The target is an RNA-binding protein from bacteria, or possibly one domain of it.

Target sequence: MKAEPIAKTLEAVFHQICSSQKNQQQVIYEILNSELDEKESRHIQPWDFKDKVLTLRVDSPARMYSLNLKKAKLLKVLQEKAGKDIISEIRLRIGPVKQS

The binder is a nanobody of 125 residues, numbered sequentially along the chain rather than by an antibody scheme.

Starting design: QVQLVESGGGLVQAGGSLRLACIASGRTSDIYYMAWFRQAPGKEREFVAAIAWRVGTTYYGESVKGRFTISRDNAKNTVYLQMNRLKPEDTAVYFCAAQTRYRGWGLRPEDYDFWGQGTQVTVSS

The two are predicted to dock like this:
Amino acid sequence: MKAEPIAKTLEAVFHQICSSQKNQQQVIYEILNSELDEKESRHIQPWDFKDKVLTLRVDSPARMYSLNLKKAKLLKVLQEKAGKDIISEIRLRIGPVKQS
Amino acid sequence: QVQLVESGGGLVQAGGSLRLACIASGRTSDIYYMAWFRQAPGKEREFVAAIAWRVGTTYYGESVKGRFTISRDNAKNTVYLQMNRLKPEDTAVYFCAAQTRYRGWGLRPEDYDFWGQGTQVTVSS
Repeated sequence: MKAEPIAKTLEAVFHQICSSQKNQQQVIYEILNSELDEKESRHIQPWDFKDKVLTLRVDSPARMYSLNLKKAKLLKVLQEKAGKDIISEIRLRIGPVKQS
Repeated sequence: QVQLVESGGGLVQAGGSLRLACIASGRTSDIYYMAWFRQAPGKEREFVAAIAWRVGTTYYGESVKGRFTISRDNAKNTVYLQMNRLKPEDTAVYFCAAQTRYRGWGLRPEDYDFWGQGTQVTVSS
């Protein structure tokens, strides 16, 4: 039925996209990358997304420091775009970033 | 896995426009990013544009910013490249590419796992 309100149709489709764990992970990763430039994205990589917690791996203390400064804003953007019931926390860990 | 088929290439005069299409099939649910690259004779592949498959964020190479637009039609699993104000320097084979293993958006060919066969774009002066 194509006559239903567009806002409700878009909301229903978006909610279904975010309802599976695989889709939620993919959406979260795409939103994350939209907030990083290409150079940043090579040094900040998602490690895991489970139980509403996104864990990022960062390859140096300097990058850890920079990312900590914007972590709250980044979480807010992720919550706005994906939903507060989808993500509640970003954790940061230092470790190698593999490009395989 | 994922198969990509490009179309829409051809010969066009400088200042003209072309619209390329890339139809994705197979395991398209695995895609993170779709991209266009181009390769002129004697040159390496150059990043043109990319789009995040689900959220739609777009990225452009400096040489095409403001002239080219990448877009996606969700219903058709198709990505488009609208190329406006074409210049002879835009002459190249244009390749569609897909990233199915997450690496973030990237401007290097090795960031992409699957490739189309390419479509020729020729811009005459």

The site is a largely helical stretch of the target from K22 to R42, together with a nearby strand carrying Q45 and P46. All three binding loops, CDR1, CDR2 and CDR3, reach it. None of these binders has been made or tested; every structure and binding effect is computed.

Each step mutates the working design, meaning the best so far. Mutations are carried forward only when they improve on it.

## Step 1: S29A/D111F

In the binder's CDR1, S29 makes a backbone hydrogen bond to target Q26, and in CDR3, D111 forms a salt bridge with target R42. Is S29A/D111F likely to make the binder stickier?

Prediction: No, likely less sticky. The variant has no dependable modelled pose. Phenylalanine cannot pair with arginine as a carboxylate does, which may be the cost, though S29A could contribute.

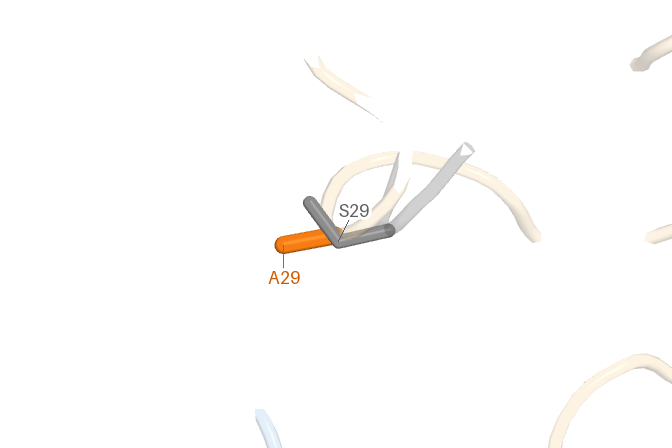
S29A, with no target residue near enough to draw; close-ups show old side chains in gray, new ones in orange and target residues in blue. The close-ups each come from a single predicted structure, whose polar contacts are dashed; some don't hold up in repeat predictions, and the text doesn't count them.

## Step 2: Y32R/Y102F

Y32 in CDR1 lies against target Q26 and Y29. Y102 in CDR3 rests on target Y29 and P46 and hydrogen-bonds to N33. After Y32R/Y102F, should the binder hold on more or less avidly?

Prediction: More avidly, it seems, and both mutations enter the working design. R32 keeps contact with target Q26, while F102 settles on Q45 and P46. Binder W53 gains a backbone hydrogen bond to target E30, and binder Y59 reaches target S34. Binder S29 and R54 lose their bonds to target Q26, and R54 leaves V27. The loops may simply seat better, but neither mutation can take the credit alone.

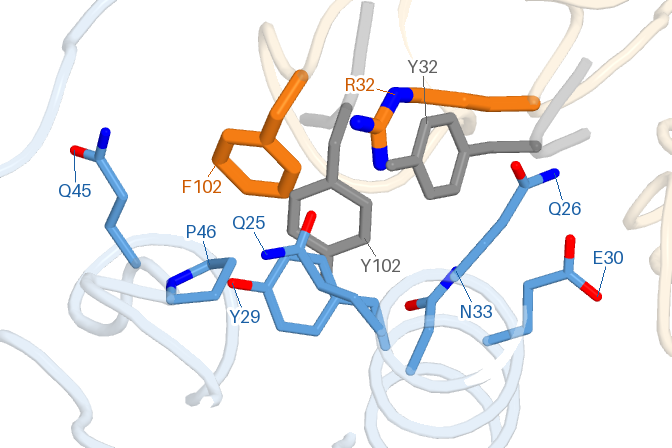
Y32R/Y102F with target Q26, Y29, N33, Q45 and P46.

## Step 3: Y33V/R54H

Y33 in CDR1 hydrogen-bonds to target N33. R54 in CDR2 leans on target Q26 and E30, bonding to E30 through the backbone. Assume Y33V/R54H is introduced. Is binding predicted to drop?

Prediction: Yes, sharply, with no reliable placement on the target. Valine cannot supply tyrosine's hydrogen bond, and histidine has less reach than arginine; either could matter.

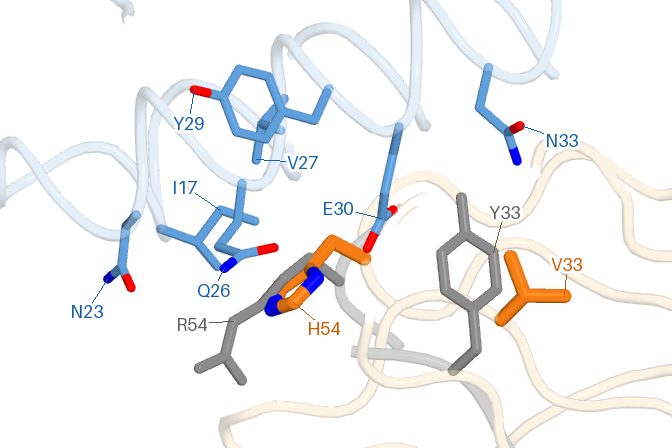
Y33V/R54H with target Q26, V27, E30 and N33.

## Step 4: T57I

T57 in CDR2 only grazes target S34. Is the T57I variant expected to bind worse?

Prediction: Yes, worse. Isoleucine makes fuller contact with target S34, so the contacts do not explain the loss. Covering a small polar residue with hydrocarbon need not pay.

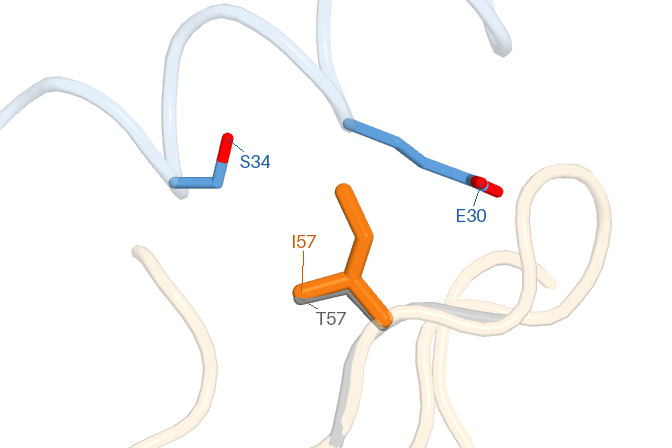
T57I with target E30 and S34.

## Step 5: F102Y

The binder's F102 sits against target Q45 and P46. Would F102Y, which restores the original residue, make a stronger or a weaker candidate?

Prediction: Much weaker, it seems, and no convincing pose emerges. The only addition is a hydroxyl, so with R32 present the ring probably occupies a spot that cannot accommodate a polar tip.

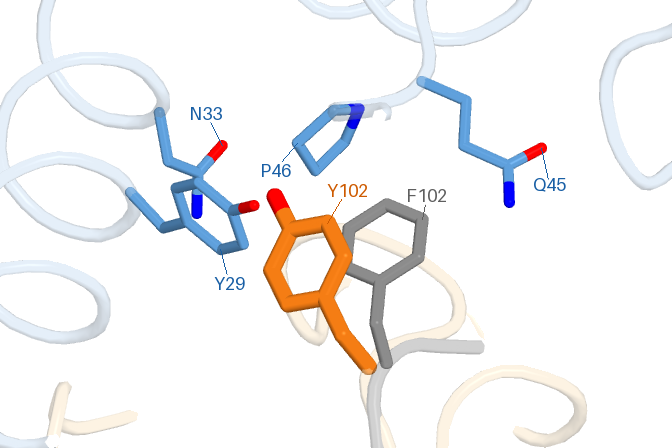
F102Y laid onto the earlier design's pose, with target Y29, N33, Q45 and P46.

## Step 6: F102L

Leucine now replaces the same ring beside target Q45 and P46. Is F102L expected to keep, gain or lose binding?

Prediction: Likely to lose a great deal, and its position on the target becomes uncertain. Hydrophobicity alone appears insufficient. A flat aromatic face stacks well on proline, and a branched chain imitates it poorly.

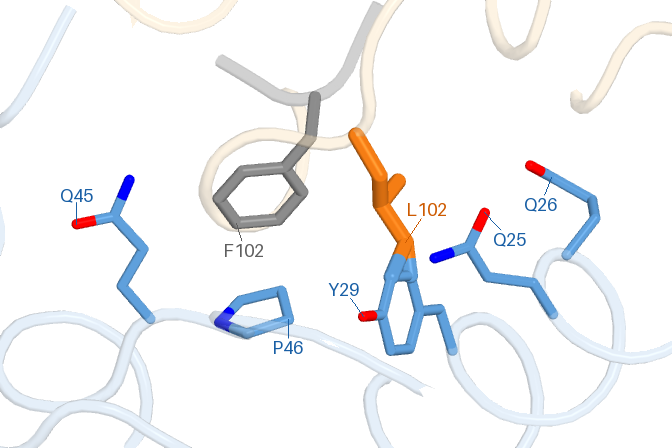
F102L with target Y29, Q45 and P46.

## Step 7: W53Q/R54T

In CDR2, W53 and R54 both make backbone hydrogen bonds to target E30, and R54 also lies along Q26 and E30. Is W53Q/R54T likely to make the binder stickier?

Prediction: No, likely far less sticky, with no trustworthy pose. Backbone bonds can survive substitution, but shrinking two adjacent side chains may remove the support that positions the loop.

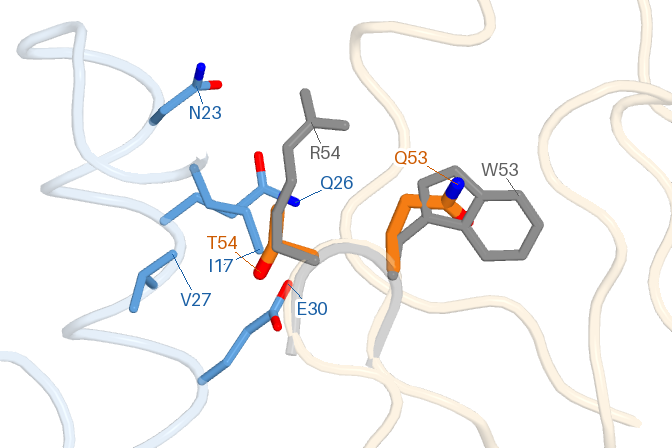
W53Q/R54T laid onto the earlier design's pose, with target Q26, V27 and E30.

## Step 8: I31H/V55H

The binder's I31, in CDR1, makes a backbone hydrogen bond to target Q26. V55 in CDR2 nestles against target V27 and E30, with a backbone bond to E30. After I31H/V55H, should binding be more or less avid?

Prediction: Far less avid, it seems, and the complex has no settled arrangement. A polar ring may fit badly beside target V27, although I31H could also disturb CDR1.

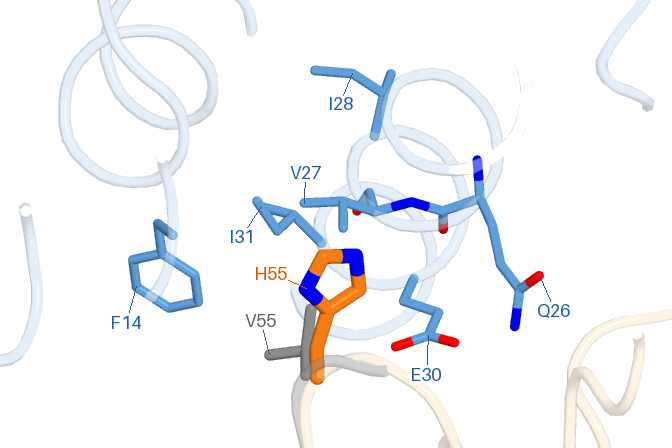
V55H laid onto the earlier design's pose, with target V27, E30 and I31.

## Step 9: V55Y/W105L

V55 touches target V27 and E30. W105 in CDR3 now covers target L32, N33, S41 and P46, with hydrogen bonds involving N33 and the backbone of S41 and I44. Assume V55Y/W105L is introduced. Is binding predicted to drop?

Prediction: Yes, steeply, leaving no credible pose. Tyrosine may crowd valine's space, and leucine has no side-chain hydrogen-bond donor. The two effects cannot be separated.

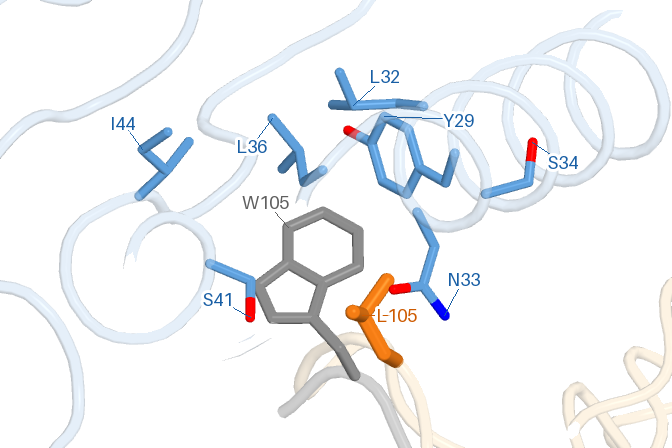
W105L laid onto the earlier design's pose, with target L32, N33, S41 and I44.

## Step 10: R54L

The binder's R54 lies against target Q26 and E30 and has a backbone bond to E30. Is the R54L variant expected to bind worse?

Prediction: No, better, and it becomes the working design. L54 keeps the backbone bond and touches target I17, N23, Q26 and V27. Binder S29 gains a backbone bond to target K22, while binder Y59 eases away from target S34. Leucine probably suits the nonpolar patch at I17 and V27 better than a charged or polar side chain does.

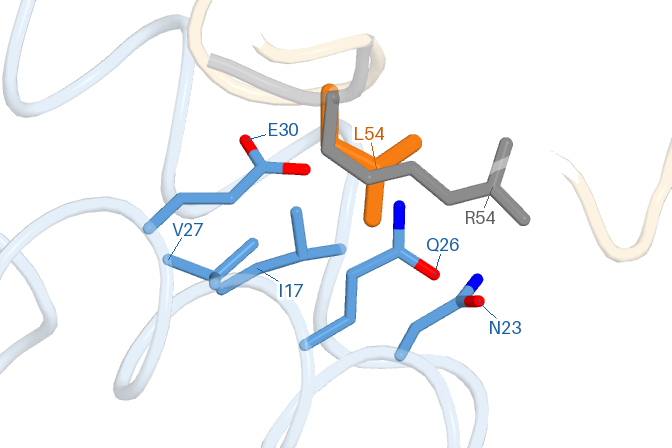
R54L with target I17, N23, Q26, V27 and E30.

## Step 11: G56D/E110N

G56 in CDR2 just brushes target E30, and E110 in CDR3 touches target S100. Would G56D/E110N make a stronger or a weaker candidate?

Prediction: Much weaker, it seems, without a well-defined pose. Aspartate brings negative charge near target E30 and removes glycine's backbone freedom. Either could hurt, and the share of E110N is unknown.

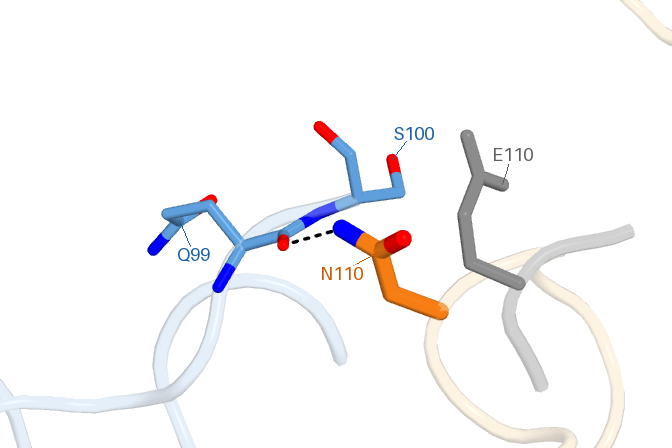
E110N with target Q99 and S100.

## Step 12: R32T/V55N

The binder's R32 now hydrogen-bonds to target Q25 and rests on Q26, while V55 meets target V27 and E30. Is R32T/V55N expected to keep, gain or lose binding?

Prediction: Likely to lose heavily, and the binder cannot be placed with confidence. Threonine may be too short to reach the target's glutamines, and asparagine puts a polar group against target V27.

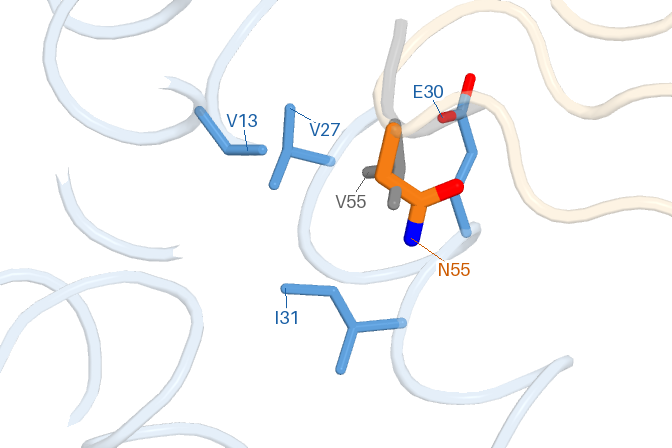
V55N laid onto the earlier design's pose, with target V13, V27, E30 and I31.

## Step 13: D30S

D30 in CDR1 forms a salt bridge with target K22. Is D30S likely to make the binder stickier?

Prediction: No, likely about unchanged, so D30 stays. Serine makes no lasting contact with the target. The bridge apparently adds little, as is common for charge pairs that water can compete with.

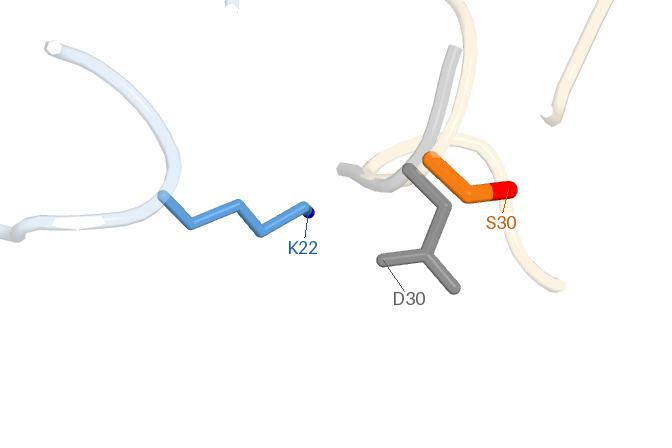
D30S with target K22.

## Step 14: R32H/Y59T

The binder's R32 engages target Q25 and Q26. Y59 in CDR2 skims target E30, N33 and S34. After R32H/Y59T, should binding be more or less avid?

Prediction: Much less avid, it seems, with no dependable pose. Y59 makes only light contact, so suspicion falls on losing arginine's reach, though this pair cannot prove it.

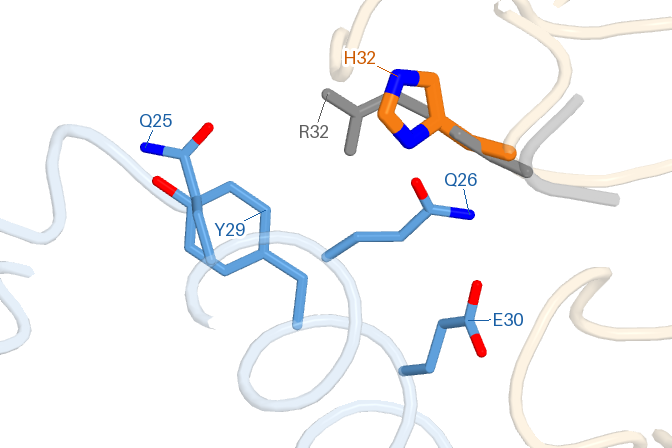
R32H with target Q25, Q26, Y29 and E30.

## Step 15: R32S/T58M

R32 contacts target Q25 and Q26, whereas T58 in CDR2 has no consistent partner on the target. Assume R32S/T58M is introduced. Is binding predicted to drop?

Prediction: Yes, greatly, and the pose is unresolved. Threonine, histidine and serine at binder position 32 all accompany large predicted losses. That suggests a need for a long side chain, although each comes with a second mutation.

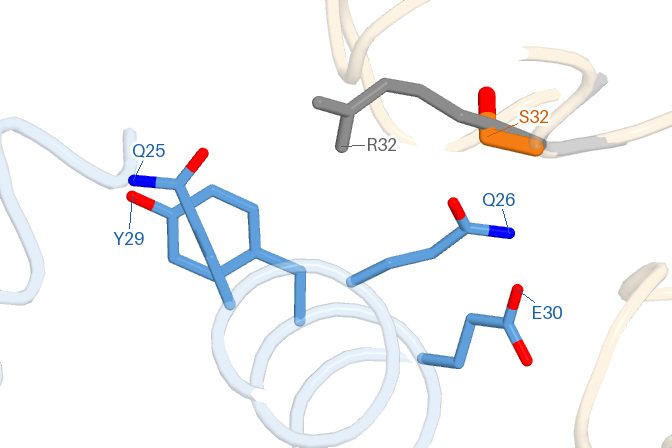
R32S with target Q25, Q26, Y29 and E30.

## Step 16: S29P/W53F

The binder's S29 and W53 make backbone hydrogen bonds to target K22 and E30, respectively. Is the S29P/W53F variant expected to bind worse?

Prediction: Yes, worse. F53 keeps the bond to target E30, but P29 has no steady contact, and binder I31 loses its bond to target Q26. Proline restricts the backbone and may reshape CDR1, though W53F could share the blame.

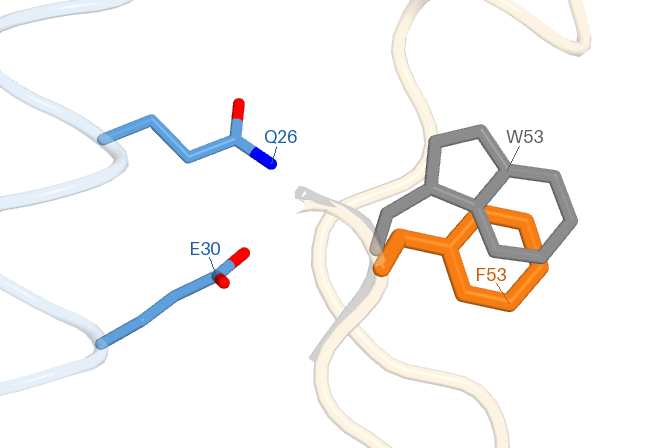
W53F with target Q26 and E30.

## Step 17: F102M

The binder's F102 still rests on target Q45 and P46. Would F102M make a stronger or a weaker candidate?

Prediction: Far weaker, it seems, with no reliable pose. Methionine is hydrophobic but flexible. Taken with tyrosine and leucine, it points to a preference for a rigid ring without a hydroxyl.

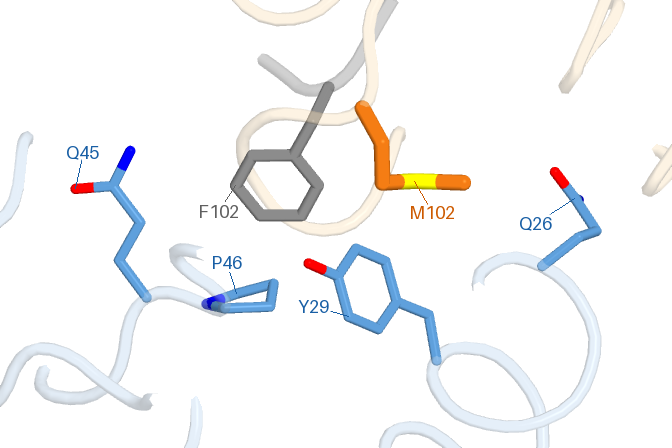
F102M with target Q26, Y29, Q45 and P46.

## Step 18: Y59F/L107H

The binder's Y59 lightly touches target E30, N33 and S34, and L107 in CDR3 lies on target E38. Is Y59F/L107H expected to keep, gain or lose binding?

Prediction: Likely to lose binding. F59 presses more closely on target N33 and S34, but H107 only grazes N33, E38 and S41, and binder W53 loses its bond to target E30. Those losses may outweigh the added contact.

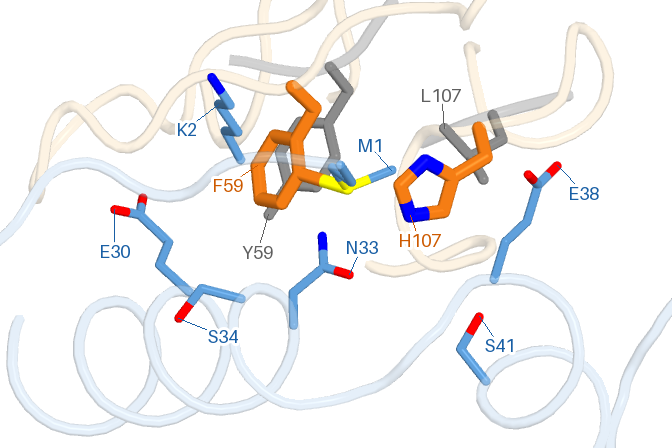
Y59F/L107H with target E30, N33, S34, E38 and S41.

## Step 19: Y59L/W105R

The binder's Y59 skims target E30, N33 and S34. W105 covers target L32, N33, S41 and P46 and hydrogen-bonds to N33, S41 and I44. Is Y59L/W105R likely to make the binder stickier?

Prediction: Yes, likely stickier, and both mutations are kept. The pose shifts. L59 has no steady contact, while R105 lies along target S34, D37 and E38, hydrogen-bonding to the backbone of L36 and, through its own backbone, to E38. Binder V55 reaches target I31, and F102 loses its packing against target Q45. Binder R32 bonds to target Q26 but nears the like-charged K22. Arginine plausibly suits the acidic D37 and E38, though Y59L may help permit the shift.

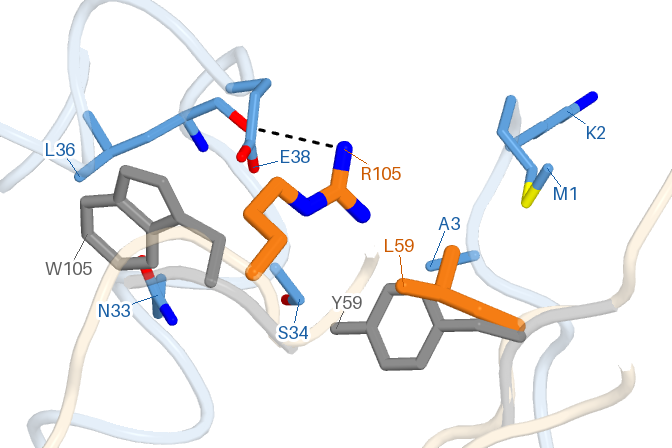
Y59L/W105R with the old binder laid onto the new pose, showing target S34, L36 and E38.

## The resulting design

The best design overall carries Y32R/R54L/Y59L/Y102F/W105R. It is predicted to bind far better than the start, and its modelled interface is moderately confident.

Final design: QVQLVESGGGLVQAGGSLRLACIASGRTSDIRYMAWFRQAPGKEREFVAAIAWLVGTTLYGESVKGRFTISRDNAKNTVYLQMNRLKPEDTAVYFCAAQTRFRGRGLRPEDYDFWGQGTQVTVSS

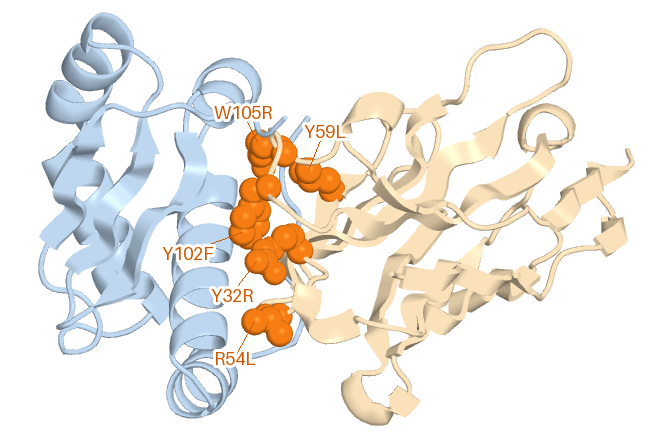
The whole final complex, with the target in pale blue, the binder in pale orange and side chains that differ from the start as orange spheres.

## What this target wants

The predictions favor phenylalanine at binder position 102, against target Q26, Y29, E30 and P46, and leucine at 54, by target V27. Single mutations support both choices. They also favor keeping the CDR2 backbone at positions 53 to 55 bonded to target E30.

Paired mutations give softer support for a compact hydrophobic valine at binder position 55, a long arginine at 32 reaching target Q26, and arginine at 105 by target D37 and E38, together with leucine at 59. Binder Y33, bonded to target N33, and D111, paired with target R42, appear worth keeping. The salt bridge from binder D30 looks dispensable.

The predictions disfavor tyrosine, leucine or methionine at binder position 102 and isoleucine at 57. Less certainly, they disfavor polar or bulky residues at 55, short ones at 32, proline at 29 and an acid at 56. Added contact alone does not reliably improve predicted binding; the side chain's shape and polarity need to suit the surface it meets.